A nanobody against the sulfur carrier subunit of molybdopterin synthase

A surface built largely from β-strands asks a binder to cover exposed hydrocarbon while accommodating the polar groups scattered through it. The site studied here, on the molybdopterin synthase sulfur carrier subunit of a Rhodospirillaceae bacterium, posed this problem with aliphatic and aromatic side chains set among acids, bases and loop backbone. The binder was a nanobody of 124 residues. All structures and binding outcomes described here were predicted by computer, and none was measured.

Target sequence: MIKPKVRVVLANSLSRQYTGGKTDFEIEATRVRDILKALQGMFPGIREHLEEETAVSIDGMIYDDAYLQEVTASAEVFFIPKLDAG

Starting nanobody: QVQLVESGGGLVQAGGSLTLSCVASGRTSSIILMGWFRQAPGKEREFVAAISLISGRANYADSVKGRFTISRDDAKNTVYLQMNSLKPEETAVYYCAALSLDGDRVSRGGYHYWGQGTQVTVSS

Modelled complex:
Amino acid sequence: MIKPKVRVVLANSLSRQYTGGKTDFEIEATRVRDILKALQGMFPGIREHLEEETAVSIDGMIYDDAYLQEVTASAEVFFIPKLDAG
Amino acid sequence: QVQLVESGGGLVQAGGSLTLSCVASGRTSSIILMGWFRQAPGKEREFVAAISLISGRANYADSVKGRFTISRDDAKNTVYLQMNSLKPEETAVYYCAALSLDGDRVSRGGYHYWGQGTQVTVSS
Repeated sequence: MIKPKVRVVLANSLSRQYTGGKTDFEIEATRVRDILKALQGMFPGIREHLEEETAVSIDGMIYDDAYLQEVTASAEVFFIPKLDAG
Repeated sequence: QVQLVESGGGLVQAGGSLTLSCVASGRTSSIILMGWFRQAPGKEREFVAAISLISGRANYADSVKGRFTISRDDAKNTVYLQMNSLKPEETAVYYCAALSLDGDRVSRGGYHYWGQGTQVTVSS
């Protein structure tokens, strides 16, 4: 099955820390976990940070725990650092 | 660093229409997403609609699809919410919100910047 391609965007602080400044990615995925796996393969260490320290926007809706959340073709997925204490 | 100002709220009869506006000012160049949320008394703030400033793609909560339209005017740093066929249960304070690539930490709700809100009251 061909997975849809989704647009993935990292907040600038994440891209500076892990990707050398690249913020935009096109990734084949049906769930956020597929995105995390692909990013980890490209940038070791990023997956744990994304899982623990970020919230995820999928088409404008914000998810604090998005691991199994589905994504569709042409979805825009943003990873955003979140506050530690509420 | 970014200020959002909503306008266009008011009193309208059920079945009526309103257009909300949200003007962004300040350091707006890195804003990538703008959206609308609403909060009725005693309820949690809920997502209504958002538009990507990268692609122009709009997304809506299921409860408003087909009745609400979000749009943008990049020259004015303004996002609009056209609300048609309004129902009494849509009475709420409507908040504009924005997400920035340069925002390092989000407050509650996941967006970096929030307006003060505009009241929409739909009478039966």

Residues are numbered sequentially along each chain, without an antibody numbering scheme. Initially, the nanobody's CDR1 lay on target Phe78, its CDR2 beside target Arg7 and Glu76, and its CDR3 across target Asn12, Ile62 and the stretch from Ile80 onward. A script chose the swaps, all in the binder, and each mutant was made from and compared with the incumbent, the best design up to that point.

(1) R105D+Y111P, both in CDR3, made the modelled interface deteriorate sharply. Binder Arg105 had rested on target Leu83, while Tyr111 had covered target Ile62 and hydrogen-bonded to the backbone of Gly60. No reliable pose emerged for the mutant. Proline lacks both the ring and the hydroxyl of tyrosine, but the charge reversal may also have contributed.

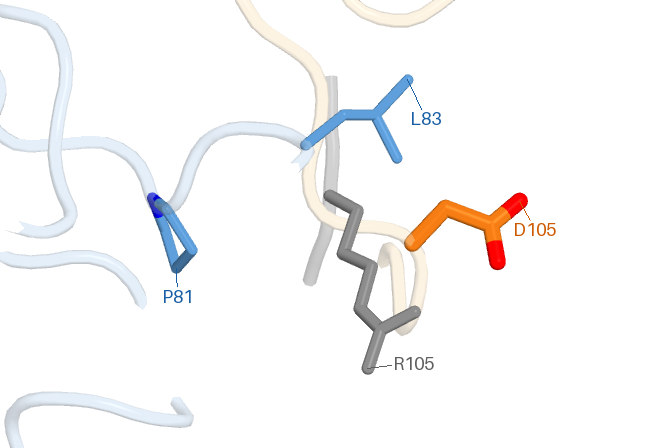
R105D laid onto the earlier pose near target Pro81 and Leu83, with the old side chain gray, the new one orange and target residues blue. Dashes in these pictures mark polar contacts in a single prediction; some don't hold up in repeat predictions, and the text doesn't count them.

(2) With I54L+R57K in CDR2, the modelled interface improved. Binder Ile54 had touched only target Arg7, whereas leucine also reached Val9 and Phe78, perhaps because it branches farther from the backbone. Lys57 kept arginine's hydrogen bond to the backbone of target Ser74 and added a salt bridge to target Asp59. Either swap could have supplied the gain, and both passed into the new incumbent.

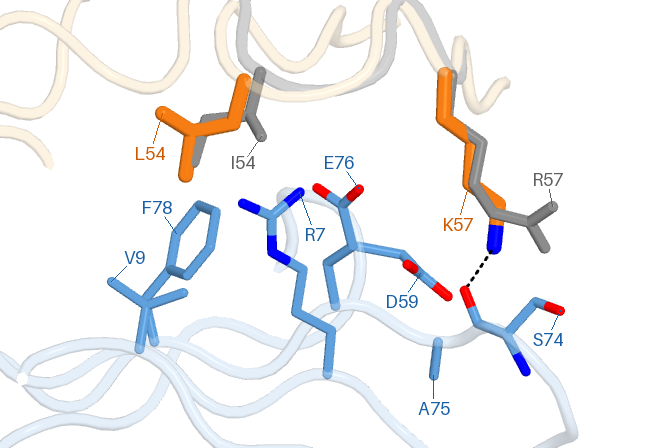
I54L+R57K with target Arg7, Val9, Asp59, Ser74 and Phe78.

(3) L99W in CDR3 was inferior by the score. Tryptophan retained leucine's contacts with target Phe78 and Ile80 and added Ala11. The binder's CDR2 gained contacts too, but its Leu101 lost target Val9. The bulky indole may have displaced a useful neighbor.

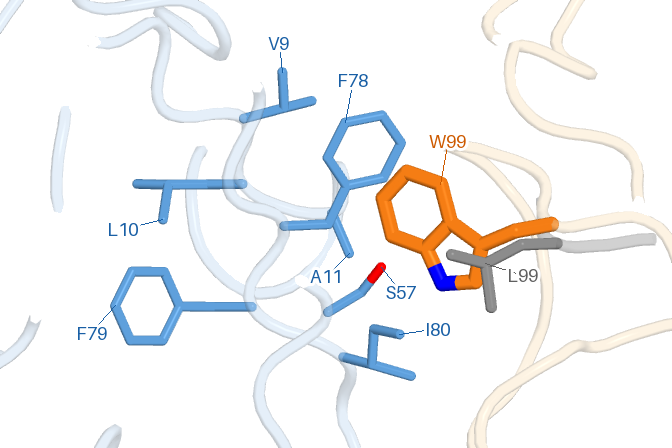
L99W among target Val9, Ala11, Phe78 and Ile80.

(4) Under D102L in CDR3, the modelled interface deteriorated. Binder Asp102 had both lain against target Asn12 and hydrogen-bonded to it. Leucine, similar in shape but nonpolar, kept only the packing, and binder Val106 lost target Lys82. The target's amide apparently called for a polar partner.

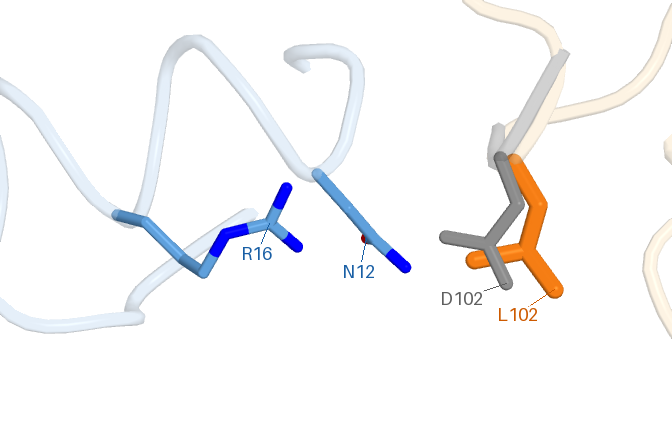
D102L beside target Asn12 and Arg16.

(5) The score placed L101I+D102F, in CDR3, below the incumbent. Binder Ile101 preserved the backbone-to-backbone hydrogen bond with target Asn12 but lost leucine's contact with Val9. Phe102 leaned on that same asparagine without replacing the aspartate's hydrogen bond. Either loss could have mattered.

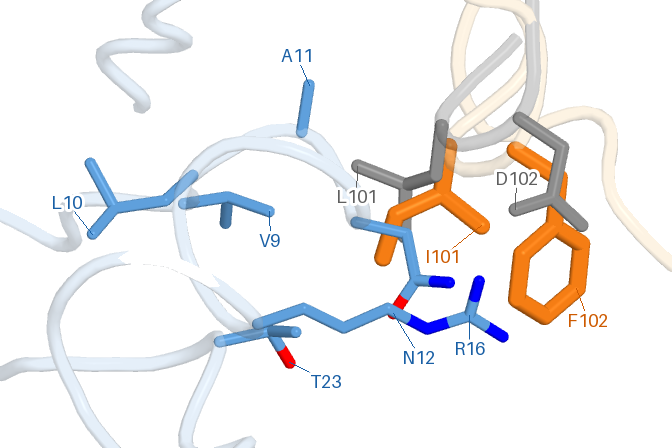
L101I+D102F near target Val9, Ala11 and Asn12.

(6) L54N+N59I, in CDR2, also proved inferior. Binder Asn54 gained a hydrogen bond to target Glu76 but gave up leucine's packing on Arg7, Val9 and Phe78. Binder Ile59 touched target Asp59, as asparagine had. The new bond may have been poor compensation for uncovered hydrocarbon, although isoleucine beside a carboxylate could share the blame.

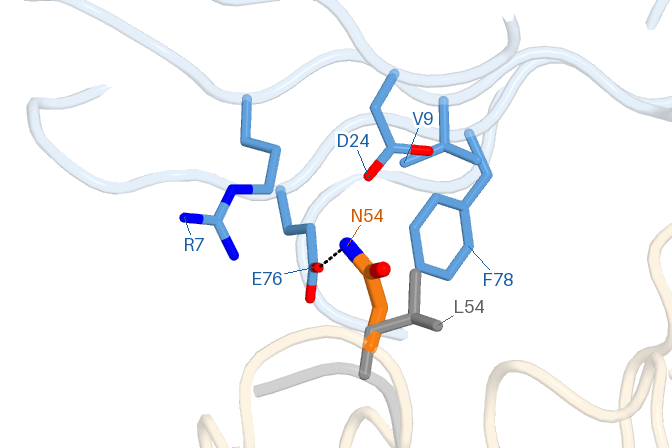
L54N with target Arg7, Val9, Glu76 and Phe78.

(7) L54Y+D102L gave a poorer modelled interface. Binder Tyr54 kept target Arg7 and Val9 and hydrogen-bonded to Asp24, but left Phe78. Leu102 only grazed target Asn12, and binder Leu101 lost both its backbone bond to that residue and its contact with Val9. Since D102L had been unfavorable alone, the tyrosine's own effect remained uncertain.

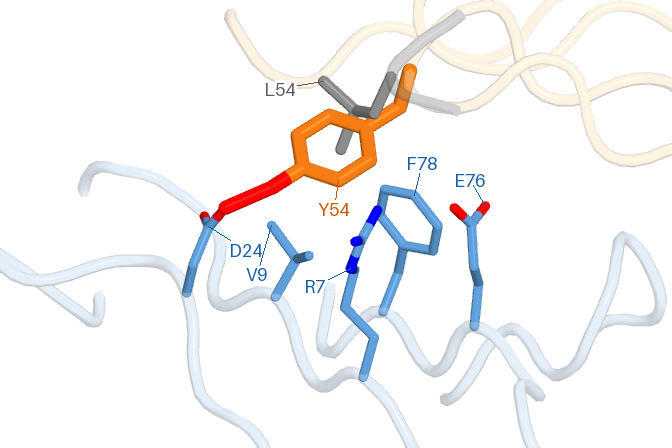
L54Y with target Arg7, Val9, Asp24 and Phe78.

(8) L101E+D102P was far inferior by the score. The binder's original pair had gripped target Val9 and Asn12, but the mutant could not be placed with confidence. Glutamate would bring charge to a nonpolar contact, while proline would constrain the loop and remove the hydrogen-bonding carboxylate at 102.

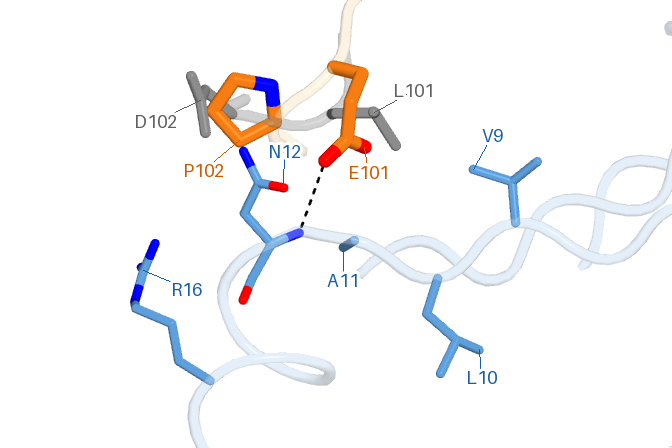
L101E+D102P near target Val9 and Asn12.

(9) The modelled interface deteriorated with L101I+Y111G. Binder Ile101 kept the backbone bond to target Asn12 but moved from Val9 to Ala11 and Thr23. Gly111, having no side chain, gave up tyrosine's hold on target Gly60 and Ile62. Binder Arg105 and Val106 also shed contacts, suggesting a general loosening of CDR3.

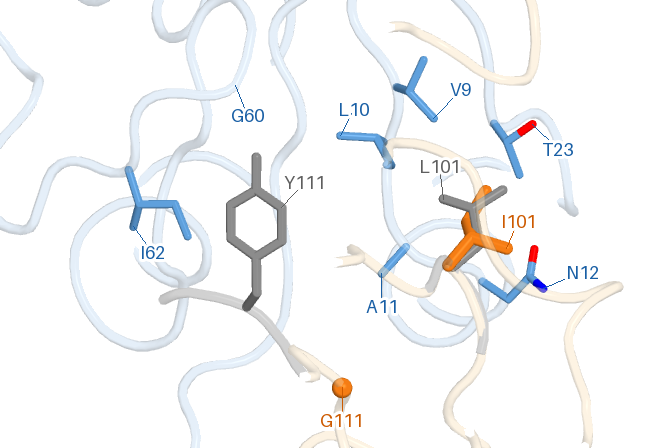
L101I+Y111G with target Val9, Asn12, Thr23, Gly60 and Ile62.

(10) L99D+R108G, in CDR3, fell far below the incumbent by the score, and no dependable pose was found. Binder Leu99 had sat on target Phe78 and Ile80, whereas Arg108 had no consistent partner in this incumbent. The cost of burying a carboxylate on hydrocarbon was a plausible cause, though glycine could also have slackened the loop.

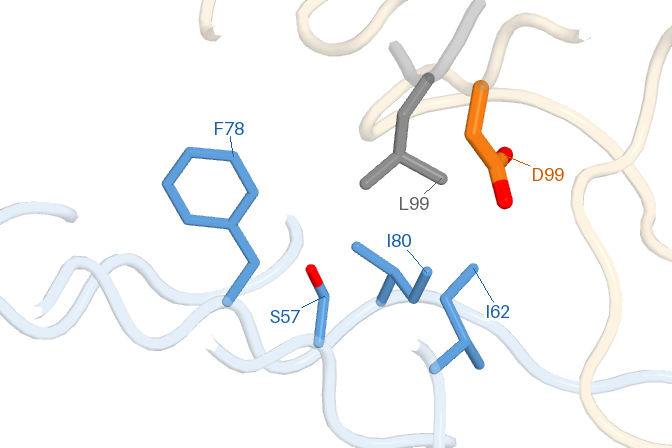
L99D beside target Ile62, Phe78 and Ile80.

(11) L33F+S52W, spanning CDR1 and CDR2, was inferior by the score. Binder Phe33 kept target Gly60 but exchanged Phe78 for Asp59. Trp52 spread over target Arg7, Val9 and Glu76 at the expense of serine's hydrogen bond to Glu76. Binder Leu54 lost target Phe78 and Leu101 lost Val9, as though the larger rings had crowded them out.

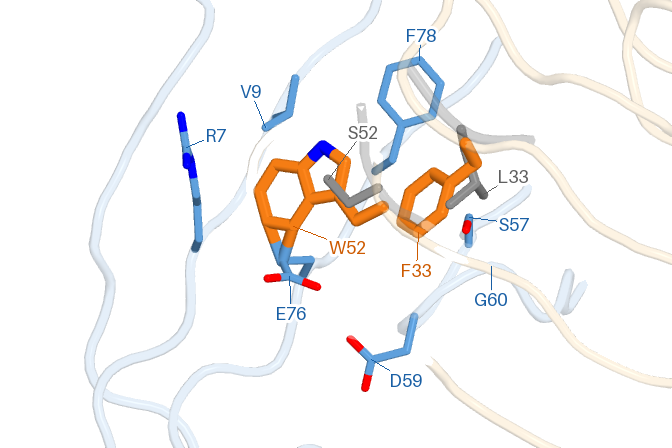
L33F+S52W with target Arg7, Val9, Asp59, Gly60, Glu76 and Phe78.

(12) S52L+R108D caused a severe deterioration in the modelled interface, leaving no trustworthy pose. Leucine could not reproduce the hydrogen bond from binder Ser52 to target Glu76. The charge reversal at binder position 108 removed no stable contact, but its share in the result could not be separated.

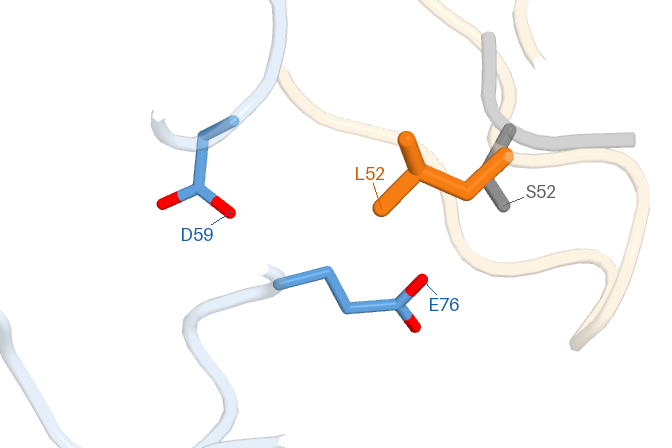
S52L near target Asp59 and Glu76.

(13) L101F ranked as inferior to the incumbent. Phenylalanine kept target Val9 and added Leu10, Ala11 and Phe78, yet the backbone hydrogen bond to Asn12 disappeared. Accommodating the ring probably shifted the binder's main chain, and the broader packing did not make up for it.

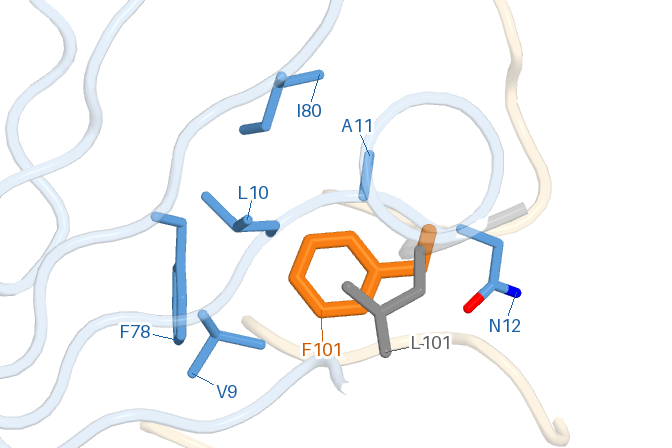
L101F among target Val9, Leu10, Ala11, Asn12 and Phe78.

(14) V106I in CDR3 was superior by the score. Binder Val106 had lain on target Ile80 and Lys82, with backbone hydrogen bonds to Pro81 and Leu83. Isoleucine preserved all of these and extended to target Ala55 and Ile62. One extra carbon seemingly filled spare hydrophobic space without disturbing the backbone pairing, and this mutant became the incumbent.

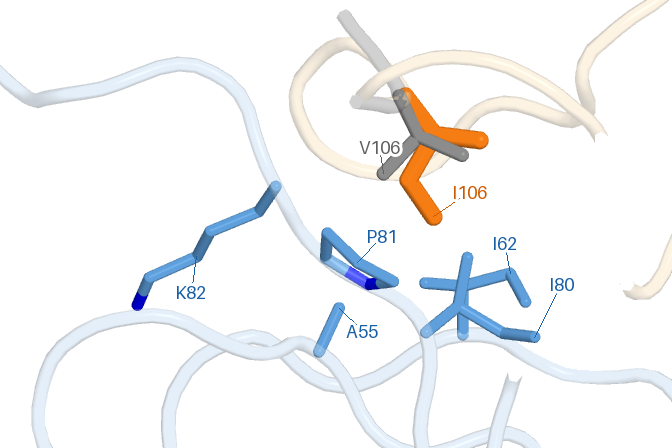
V106I with target Ala55, Ile62, Ile80, Pro81 and Lys82.

(15) I32V+D104L, in CDR1 and CDR3, left the modelled interface essentially unchanged. Binder Val32 met target Phe78 as isoleucine had, and position 104 only brushed target Pro81 with either side chain. The incumbent was retained.

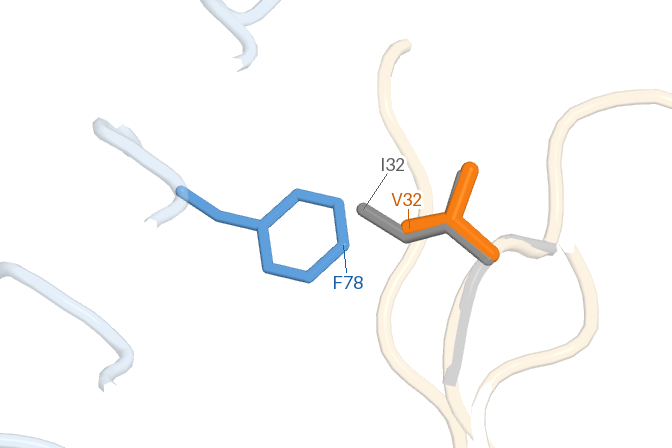
I32V beside target Phe78.

(16) After I106P+G110L in CDR3, the modelled interface deteriorated greatly. Binder Pro106 merely skimmed target Ile80, Pro81 and Leu83, and the backbone bonds were gone, consistent with proline's missing amide hydrogen. Leu110, like glycine, scarcely reached target Ile62. A salt bridge that the incumbent made between binder Arg108 and target Asp64 was also lost.

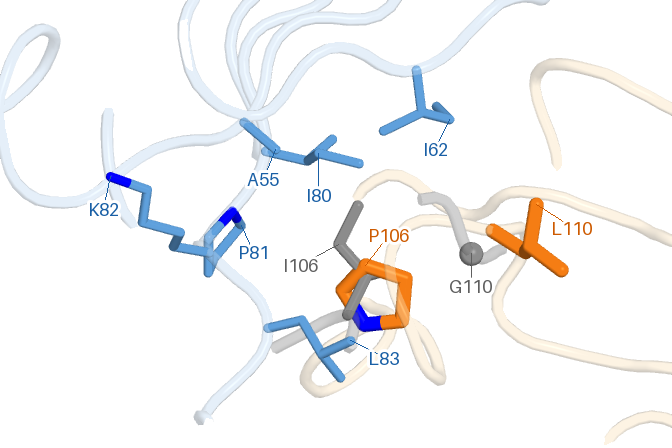
I106P+G110L with target Ile62, Ile80, Pro81 and Leu83.

(17) D102Y+Y111T was much inferior by the score and yielded no credible pose. The swaps altered both the binder's partner for target Asn12 and its cover for Gly60 and Ile62. Both new side chains carried hydroxyls, but tyrosine was perhaps too long for the first role and threonine too short for the second.

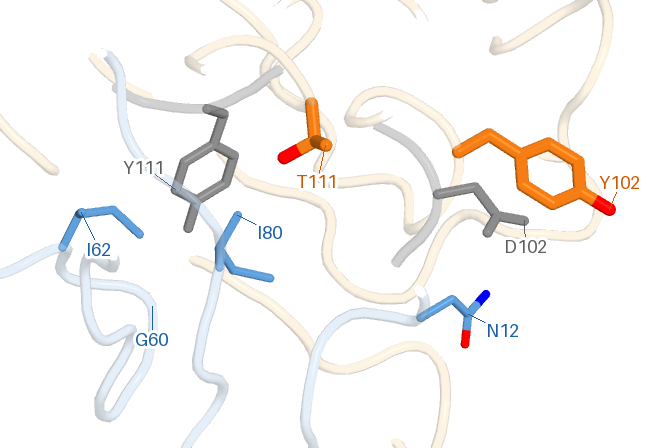
D102Y+Y111T laid onto the earlier pose near target Asn12, Gly60 and Ile62.

(18) I106E brought a steep decline in the modelled interface. Glutamate lost isoleucine's packing and backbone bonds, making only glancing contact with target Leu83, Asp84 and Ala85. Binder Arg105 lost its hold on target Pro81, Lys82 and Leu83 as well. The hydrophobic patch apparently could not accommodate the charge.

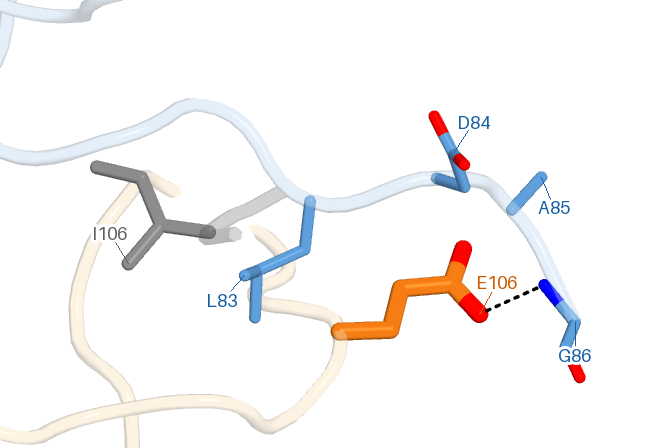
I106E, with the old binder laid onto the new pose, near target Leu83, Asp84 and Ala85.

(19) S107R in CDR3 was about level with the incumbent by the score. Binder Ser107 had no lasting target contact, and arginine hardly reached target Leu83, so the position seemed peripheral. The swap was not carried forward.

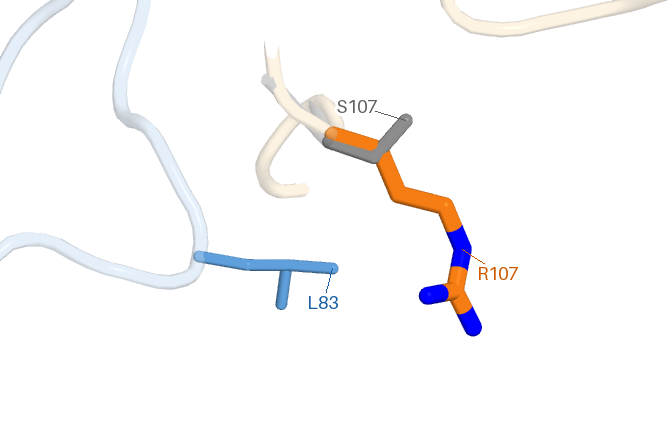
S107R beside target Leu83.

The best design overall was mutant 14, carrying I54L+R57K+V106I. It was far superior to the starting nanobody by the score, although its predicted interface was only moderately confident. In its final model, binder Leu54 still touched target Arg7 and Phe78, but its Val9 contact and the Lys57 contacts were no longer evident.

Final nanobody: QVQLVESGGGLVQAGGSLTLSCVASGRTSSIILMGWFRQAPGKEREFVAAISLLSGKANYADSVKGRFTISRDDAKNTVYLQMNSLKPEETAVYYCAALSLDGDRISRGGYHYWGQGTQVTVSS

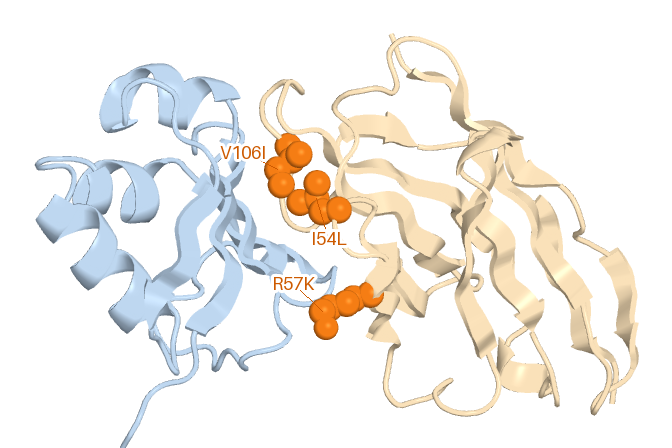
The final complex, with the target pale blue, the binder pale orange and side chains differing from the start shown as orange spheres.

For this target, the predictions favored medium-sized aliphatic side chains on the hydrophobic face. The clearest case was binder Ile106, against target Ala55, Ile62 and Ile80. Binder Leu99 on target Ile80 and Leu101 on target Val9 each outperformed a larger aromatic. Leucines at binder positions 33 and 54 also covered target Phe78, though these positions were varied only in paired swaps.

The favored polar contacts were backbone bonds from binder Leu101 to target Asn12 and from Ile106 to target Pro81 and Leu83, together with the bond from binder Asp102 to target Asn12. Paired swaps gave weaker support for keeping binder Ser52 at target Glu76 and Tyr111 over target Gly60 and Ile62. Binder positions 32, 104 and 107 tolerated the changes tried. The predictions argued against acids on the hydrophobic face, prolines in the contacting stretches of CDR3, and large rings that added contacts while displacing existing ones.